# A helical minibinder against DnrO

The starting design was a 92-residue minibinder that lay against the alphaproteobacterial protein DnrO mainly through its second helix. All structures and outcomes described here were computed rather than measured, so the effects on binding may be mistaken.

Target sequence, possibly one domain of the protein: MTALALCLVLGQPALAAGPHAHEGPTATTRPQLDHGKKWPTDDVLRRGMNDISLAMRQSLGPIHSNVFTSARYEALAARIQAQVDDVVGNCKLPEQADQQLHLVLEQIIDGAARMKSGTGRDEGAIKIVRALAQYGEYFDHAGWQPLKH

Starting binder sequence: QEVEKYMEKLREIYIEMMRILIALQQVAAAIAADAQQSQQSQQSSQEAARRRRRLLRRLQRQARRLQAMLRRAFLIYLIIQDALRQQRQRRL

The binder's Arg64, Gln67 and Arg71 gathered around the target's Glu95. Further along that helix, Arg72, Leu75 and Ile79 met a partly hydrophobic surface including the target's Val88, Leu105 and Ile109, while Gln86 reached its Ala113 and Lys116. From the first helix, Glu2 paired with the target's Lys116, and Lys5 and Tyr6 engaged its Asp85. Each trial was made on the best design so far, the incumbent, and compared with it.

## The end of the second helix

The first trial put alanine in place of the binder's Arg85 and produced looser predicted binding than the incumbent. Neither side chain held a steady contact with the target. The pose shifted, but the contacts did not explain the loss.

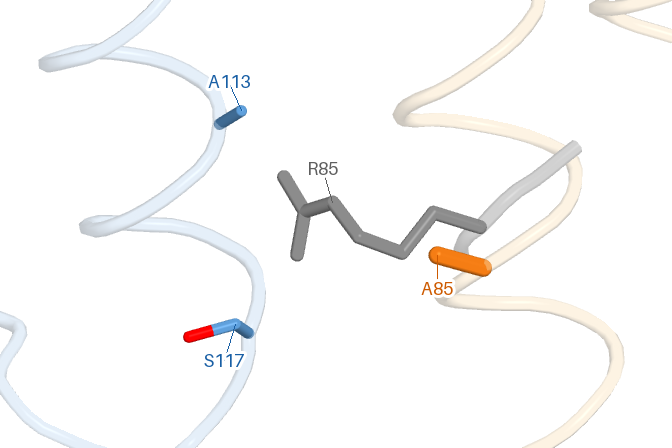
Alanine in place of Arg85 near the target's Ala113 and Ser117, with the old side chain gray, the new one orange and target residues blue. Each close-up shows one of several predicted models, with close polar atoms joined by dashes; the text counts only contacts that most of the models share.

With aspartate in place of the binder's Gln86, the design was predicted to bind far less tightly. Glutamine had hydrogen-bonded to the target's Ala113 backbone and rested against Lys116, and the variant had no reliable placement. Aspartate is shorter and cannot donate a hydrogen bond when charged, so it may have faced backbone oxygens with nothing to offer them.

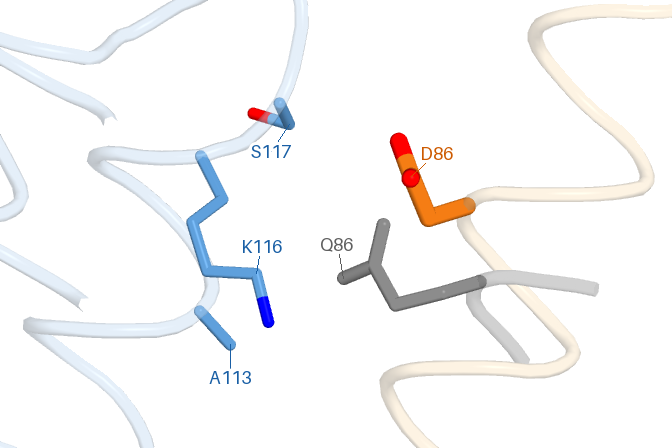
Aspartate in place of Gln86, with the target's Ala113, Lys116 and Ser117.

## The acidic patch and the central groove

For aspartate in place of the binder's Arg64 together with threonine in place of Arg71, the predicted outlook was strongly negative. Arg64 had leaned on the target's Glu95, while Arg71 had formed salt bridges with Glu95 and Asp98 and lain against Gln99 and His102. No convincing complex emerged. Stripping positive charge from beside an acidic patch was a plausible cause, though neither replacement was tested alone.

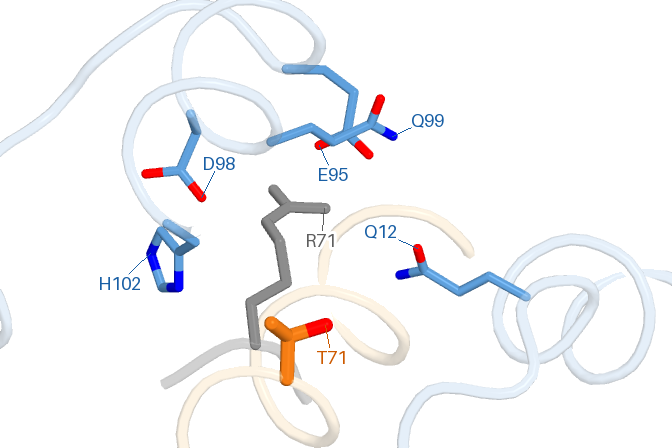
Threonine in place of Arg71, overlaid on the earlier pose, with the target's Glu95, Asp98, Gln99 and His102.

Phenylalanine in place of the binder's Leu75 came out far worse than the incumbent in the prediction. Leucine had nestled among the target's Val88, His102, Leu105, Glu106 and Ile109, whereas the variant could not be positioned with confidence. Both side chains are hydrophobic, so the broad, rigid ring was probably the wrong shape for this enclosed site.

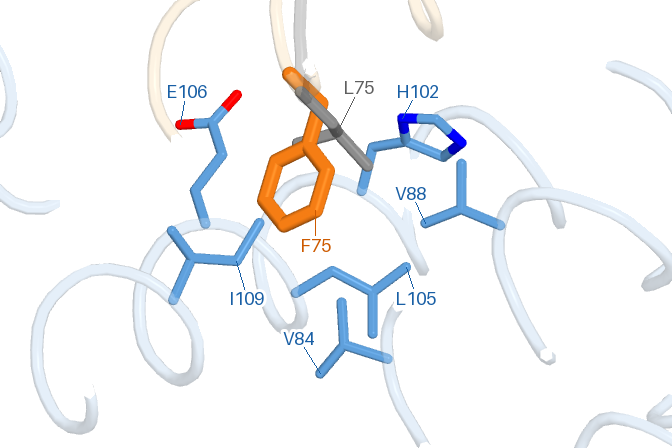
Phenylalanine in place of Leu75, overlaid on the earlier pose, among the target's Val88, His102, Leu105 and Ile109.

When lysine was introduced in place of the binder's Arg72, the modelled complex was much weaker. Arginine had lain against the target's Val88 and hydrogen-bonded to its backbone, and with lysine the binding mode became uncertain. The charge was unchanged, so this particular design may have depended on arginine's reach or its flat, hydrogen-bonding tip.

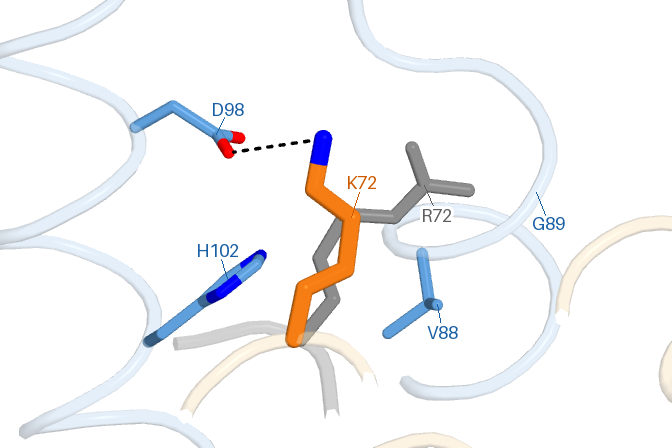
Lysine in place of Arg72, with the target's Val88, Gly89, Asp98 and His102.

## The target's N-terminal segment and Cys91 loop

Phenylalanine in place of the binder's Leu59, combined with lysine in place of Ala68, produced tighter predicted binding, and this design became the incumbent. Leu59 had only grazed the target's Ala5, but in a shifted pose the larger ring settled against Leu10. Lys68 reached the target's Cys91 backbone with a hydrogen bond, where alanine had made no lasting contact. Either addition, or both, could have supplied the gain.

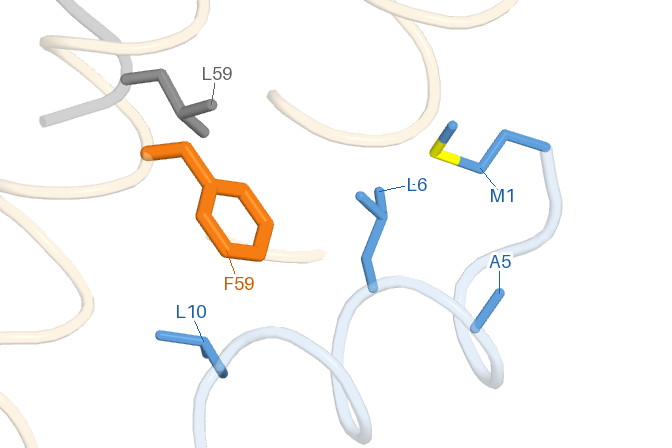
Phenylalanine in place of Leu59, with the target's Met1, Ala5, Leu6 and Leu10.

With histidine in place of the binder's Phe59 and proline in place of Arg71, the design was expected to bind far less tightly. The old residues had touched the target's Leu10 and its acidic patch, respectively, and the variant found no dependable pose. Proline removes the charge and tends to break a helix, while histidine is a more polar partner for leucine. Their effects could not be separated.

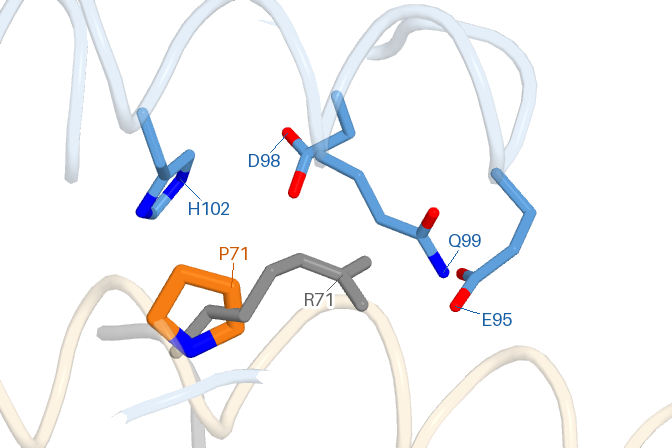
Proline in place of Arg71, overlaid on the earlier pose, with the target's Glu95, Asp98, Gln99 and His102.

## Along the central groove

The computed outlook for lysine in place of the binder's Ile79 was strongly unfavorable. Isoleucine had fitted against the target's Gln81 and Ile109, and no clear arrangement was found without it. Burying a charge at this hydrophobic contact probably cost more than the target's nearby Asp85 could repay.

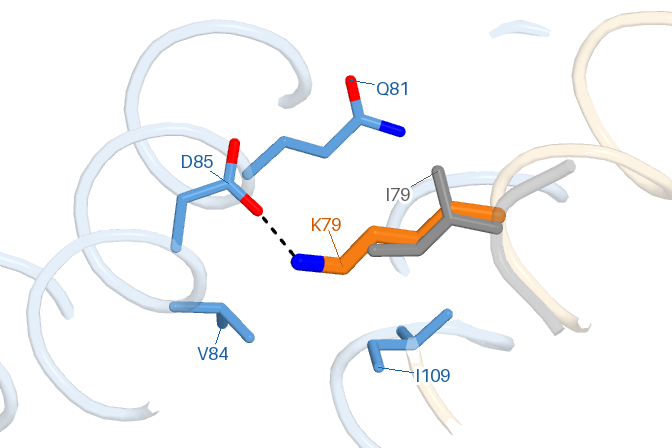
Lysine in place of Ile79, with the target's Gln81, Val84, Asp85 and Ile109.

Glycine in place of the binder's Ala28, together with lysine in place of Arg72, was predicted to be about equal to the incumbent, which stayed. Ala28 had merely brushed the target's Leu6, and glycine made no steady contact. Although the pose moved, Lys72 kept both the packing and the backbone hydrogen bond at the target's Val88. The earlier cost of lysine therefore seemed to depend on context, since this variant also carried Gly28, Phe59 and Lys68.

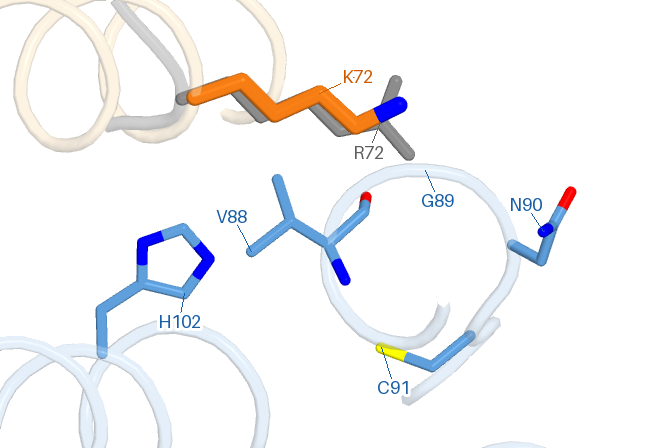
Lysine in place of Arg72, with the target's Val88, Gly89, Asn90, Cys91 and His102.

When alanine went in place of the binder's Leu78, the predicted complex was weaker. Leucine by then made only glancing contact with the target's Glu106, which alanine gave up as the pose shifted. So small a contact hardly explained the result, though leucine may have helped to seat the helix.

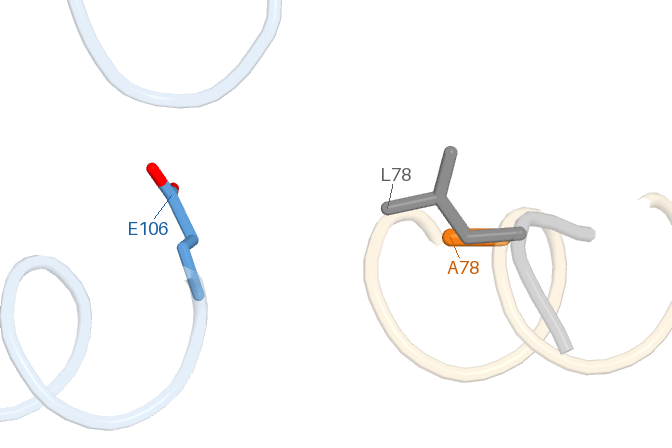
Alanine in place of Leu78, with the target's Glu106.

## The first helix and the Lys116 edge

Histidine in place of the binder's Tyr6, along with alanine in place of Arg85, produced much looser predicted binding. Histidine preserved tyrosine's hydrogen bond and packing with the target's Asp85, and Ala85 lost only a faint touch on Ala113. In the altered pose, the binder's Arg72 gained a hydrogen bond to the target's Cys91 backbone, while Arg71 stopped packing against Asp98. Alanine at 85 had already been unfavorable alone, so histidine's share remained unclear.

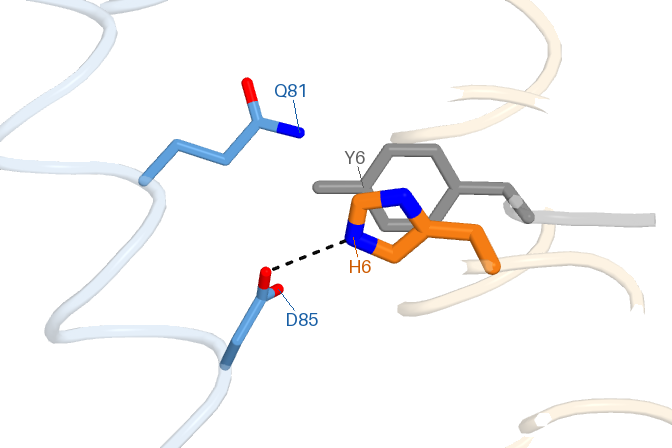
Histidine in place of Tyr6, with the target's Gln81 and Asp85.

With isoleucine in place of the binder's Gln86, the design was predicted to bind more tightly and became the incumbent. The hydrogen bond to the target's Ala113 backbone disappeared, but contact with Lys116 survived as the pose adjusted. That bond was thus dispensable, and aspartate's earlier penalty more likely reflected its charge. Isoleucine probably suited the hydrocarbon stem of the target's lysine.

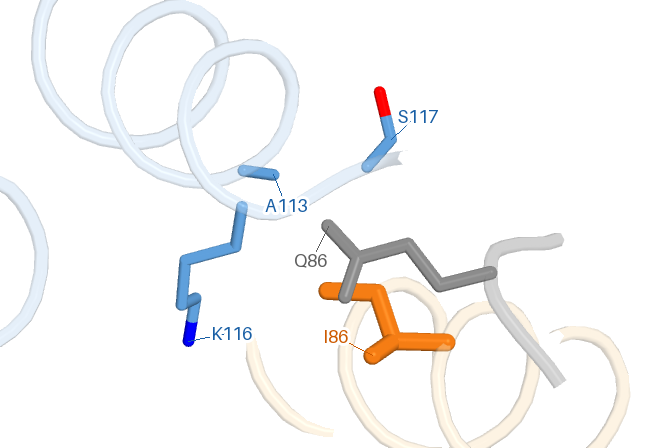
Isoleucine in place of Gln86, with the target's Ala113, Lys116 and Ser117.

## Around Asp98 and His102

The predicted outlook for arginine in place of the binder's Lys68 was neutral, and lysine was kept. In the incumbent's current pose, lysine only skimmed the target's Asp98, whereas arginine hydrogen-bonded to the Leu93 backbone. An exposed hydrogen bond competes with water, which may be why it brought no clear benefit.

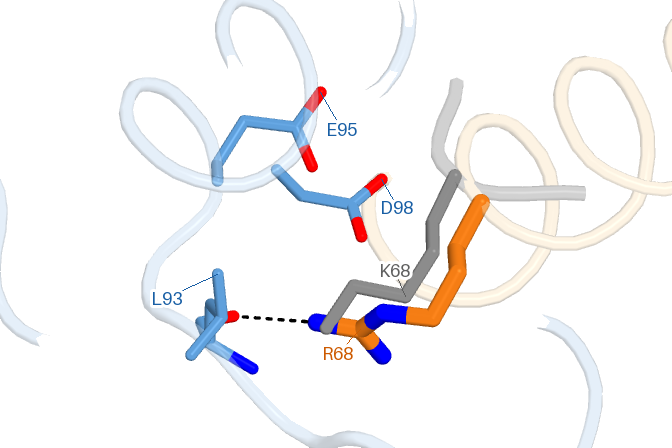
Arginine in place of Lys68, with the target's Leu93, Glu95 and Asp98.

Glutamine in place of the binder's Arg72 fared worse than the incumbent in the prediction. The pose moved, yet glutamine retained the packing and backbone hydrogen bond at the target's Val88. The loss may have come from removing positive charge near the target's Asp98, although the result with lysine in the starting design showed that charge alone was not always enough.

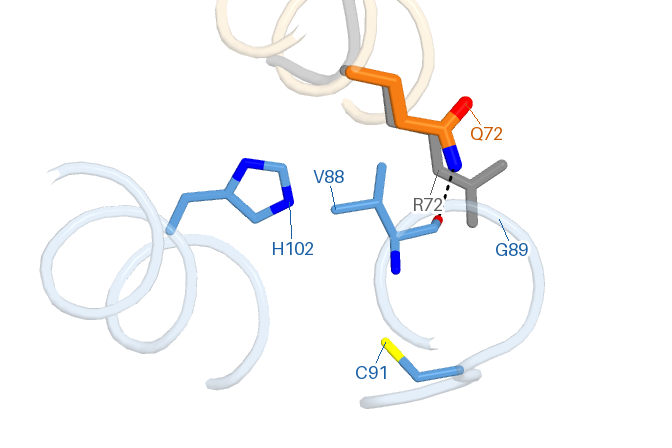
Glutamine in place of Arg72, with the target's Val88, Gly89, Cys91 and His102.

When histidine was introduced in place of the binder's Phe74, the modelled complex was tighter, and this variant became the incumbent. Phenylalanine had rested on the target's Leu8 and Glu106. Histidine left Leu8 and both packed against and hydrogen-bonded to His102 and Glu106, while the shifted pose gave the binder's Arg72 a salt bridge with Asp98. A ring with polar nitrogens apparently suited this rim better than a purely hydrocarbon one.

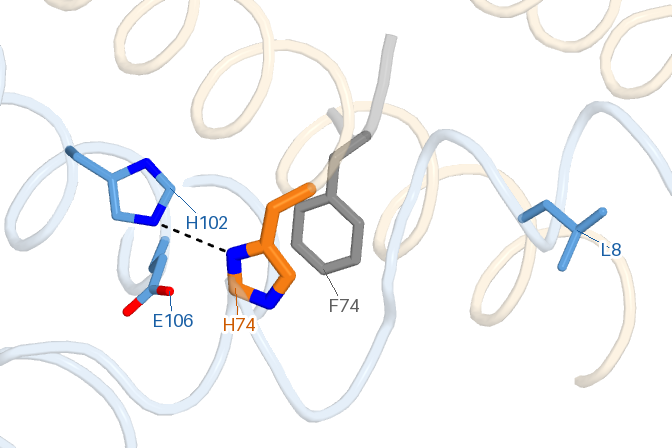
Histidine in place of Phe74, with the target's Leu8, His102 and Glu106.

## The first helix and the Ala113 contact

Isoleucine in place of the binder's Met17, with leucine in place of Ile86, produced roughly equivalent predicted binding, and the incumbent stayed. Neither residue at 17 held on to the target. Leu86 kept the contact with the target's Lys116 but lost the one Ile86 now made with Ala113, and in the shifted pose the binder's His74 no longer packed against Glu106. These small losses seemed to be tolerated.

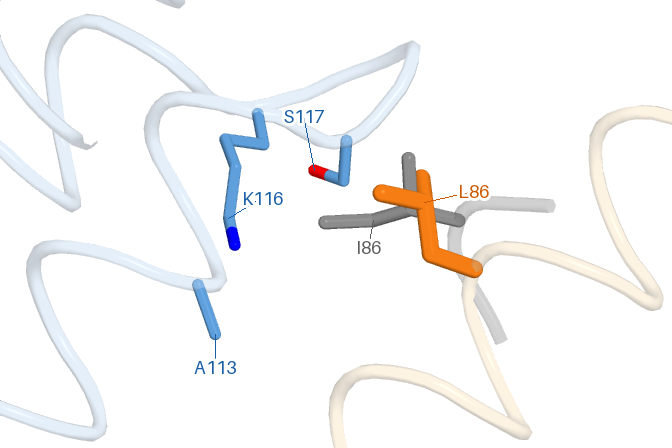
Leucine in place of Ile86, with the target's Ala113, Lys116 and Ser117.

## What the target wants

The best design carried Phe59, Lys68, His74 and Ile86. It had a confidently modelled interface and was predicted to bind far better than the start.

Final binder sequence: QEVEKYMEKLREIYIEMMRILIALQQVAAAIAADAQQSQQSQQSSQEAARRRRRLLRRFQRQARRLQKMLRRAHLIYLIIQDALRIQRQRRL

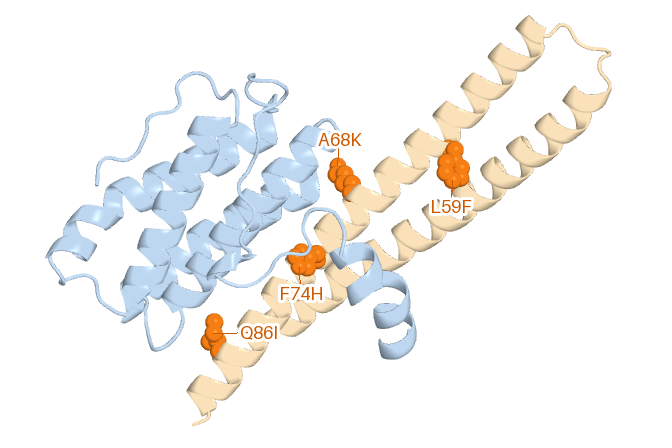
The final complex, with the target pale blue, the binder pale orange and the side chains that differ from the start as orange spheres.

The predictions favored an aliphatic center, with the binder's Leu75 and Ile79 against the surface around the target's Ile109. Beside it they favored positive charge, with Arg71 and Arg72 facing the target's acidic Glu95 and Asp98 patch, and either lysine or arginine at 68. A polar ring at binder position 74 suited the target's His102 and Glu106, and a branched hydrophobic side chain at 86 suited Lys116. Phe59 helped only as part of a pair with Lys68 and was not among the final design's main contacts.

At the margins, the binder's Lys5 and Tyr6 held the target's Asp85, Glu2 paired with Lys116, and Arg90 paired with Glu74, though none was tested alone. The predictions argued against an aromatic ring at binder position 75, lysine at 79, aspartate at 86, glutamine at 72 and combinations that removed Arg71. They also disfavored trimming Leu78 or Arg85 to alanine, even though those side chains made little direct contact.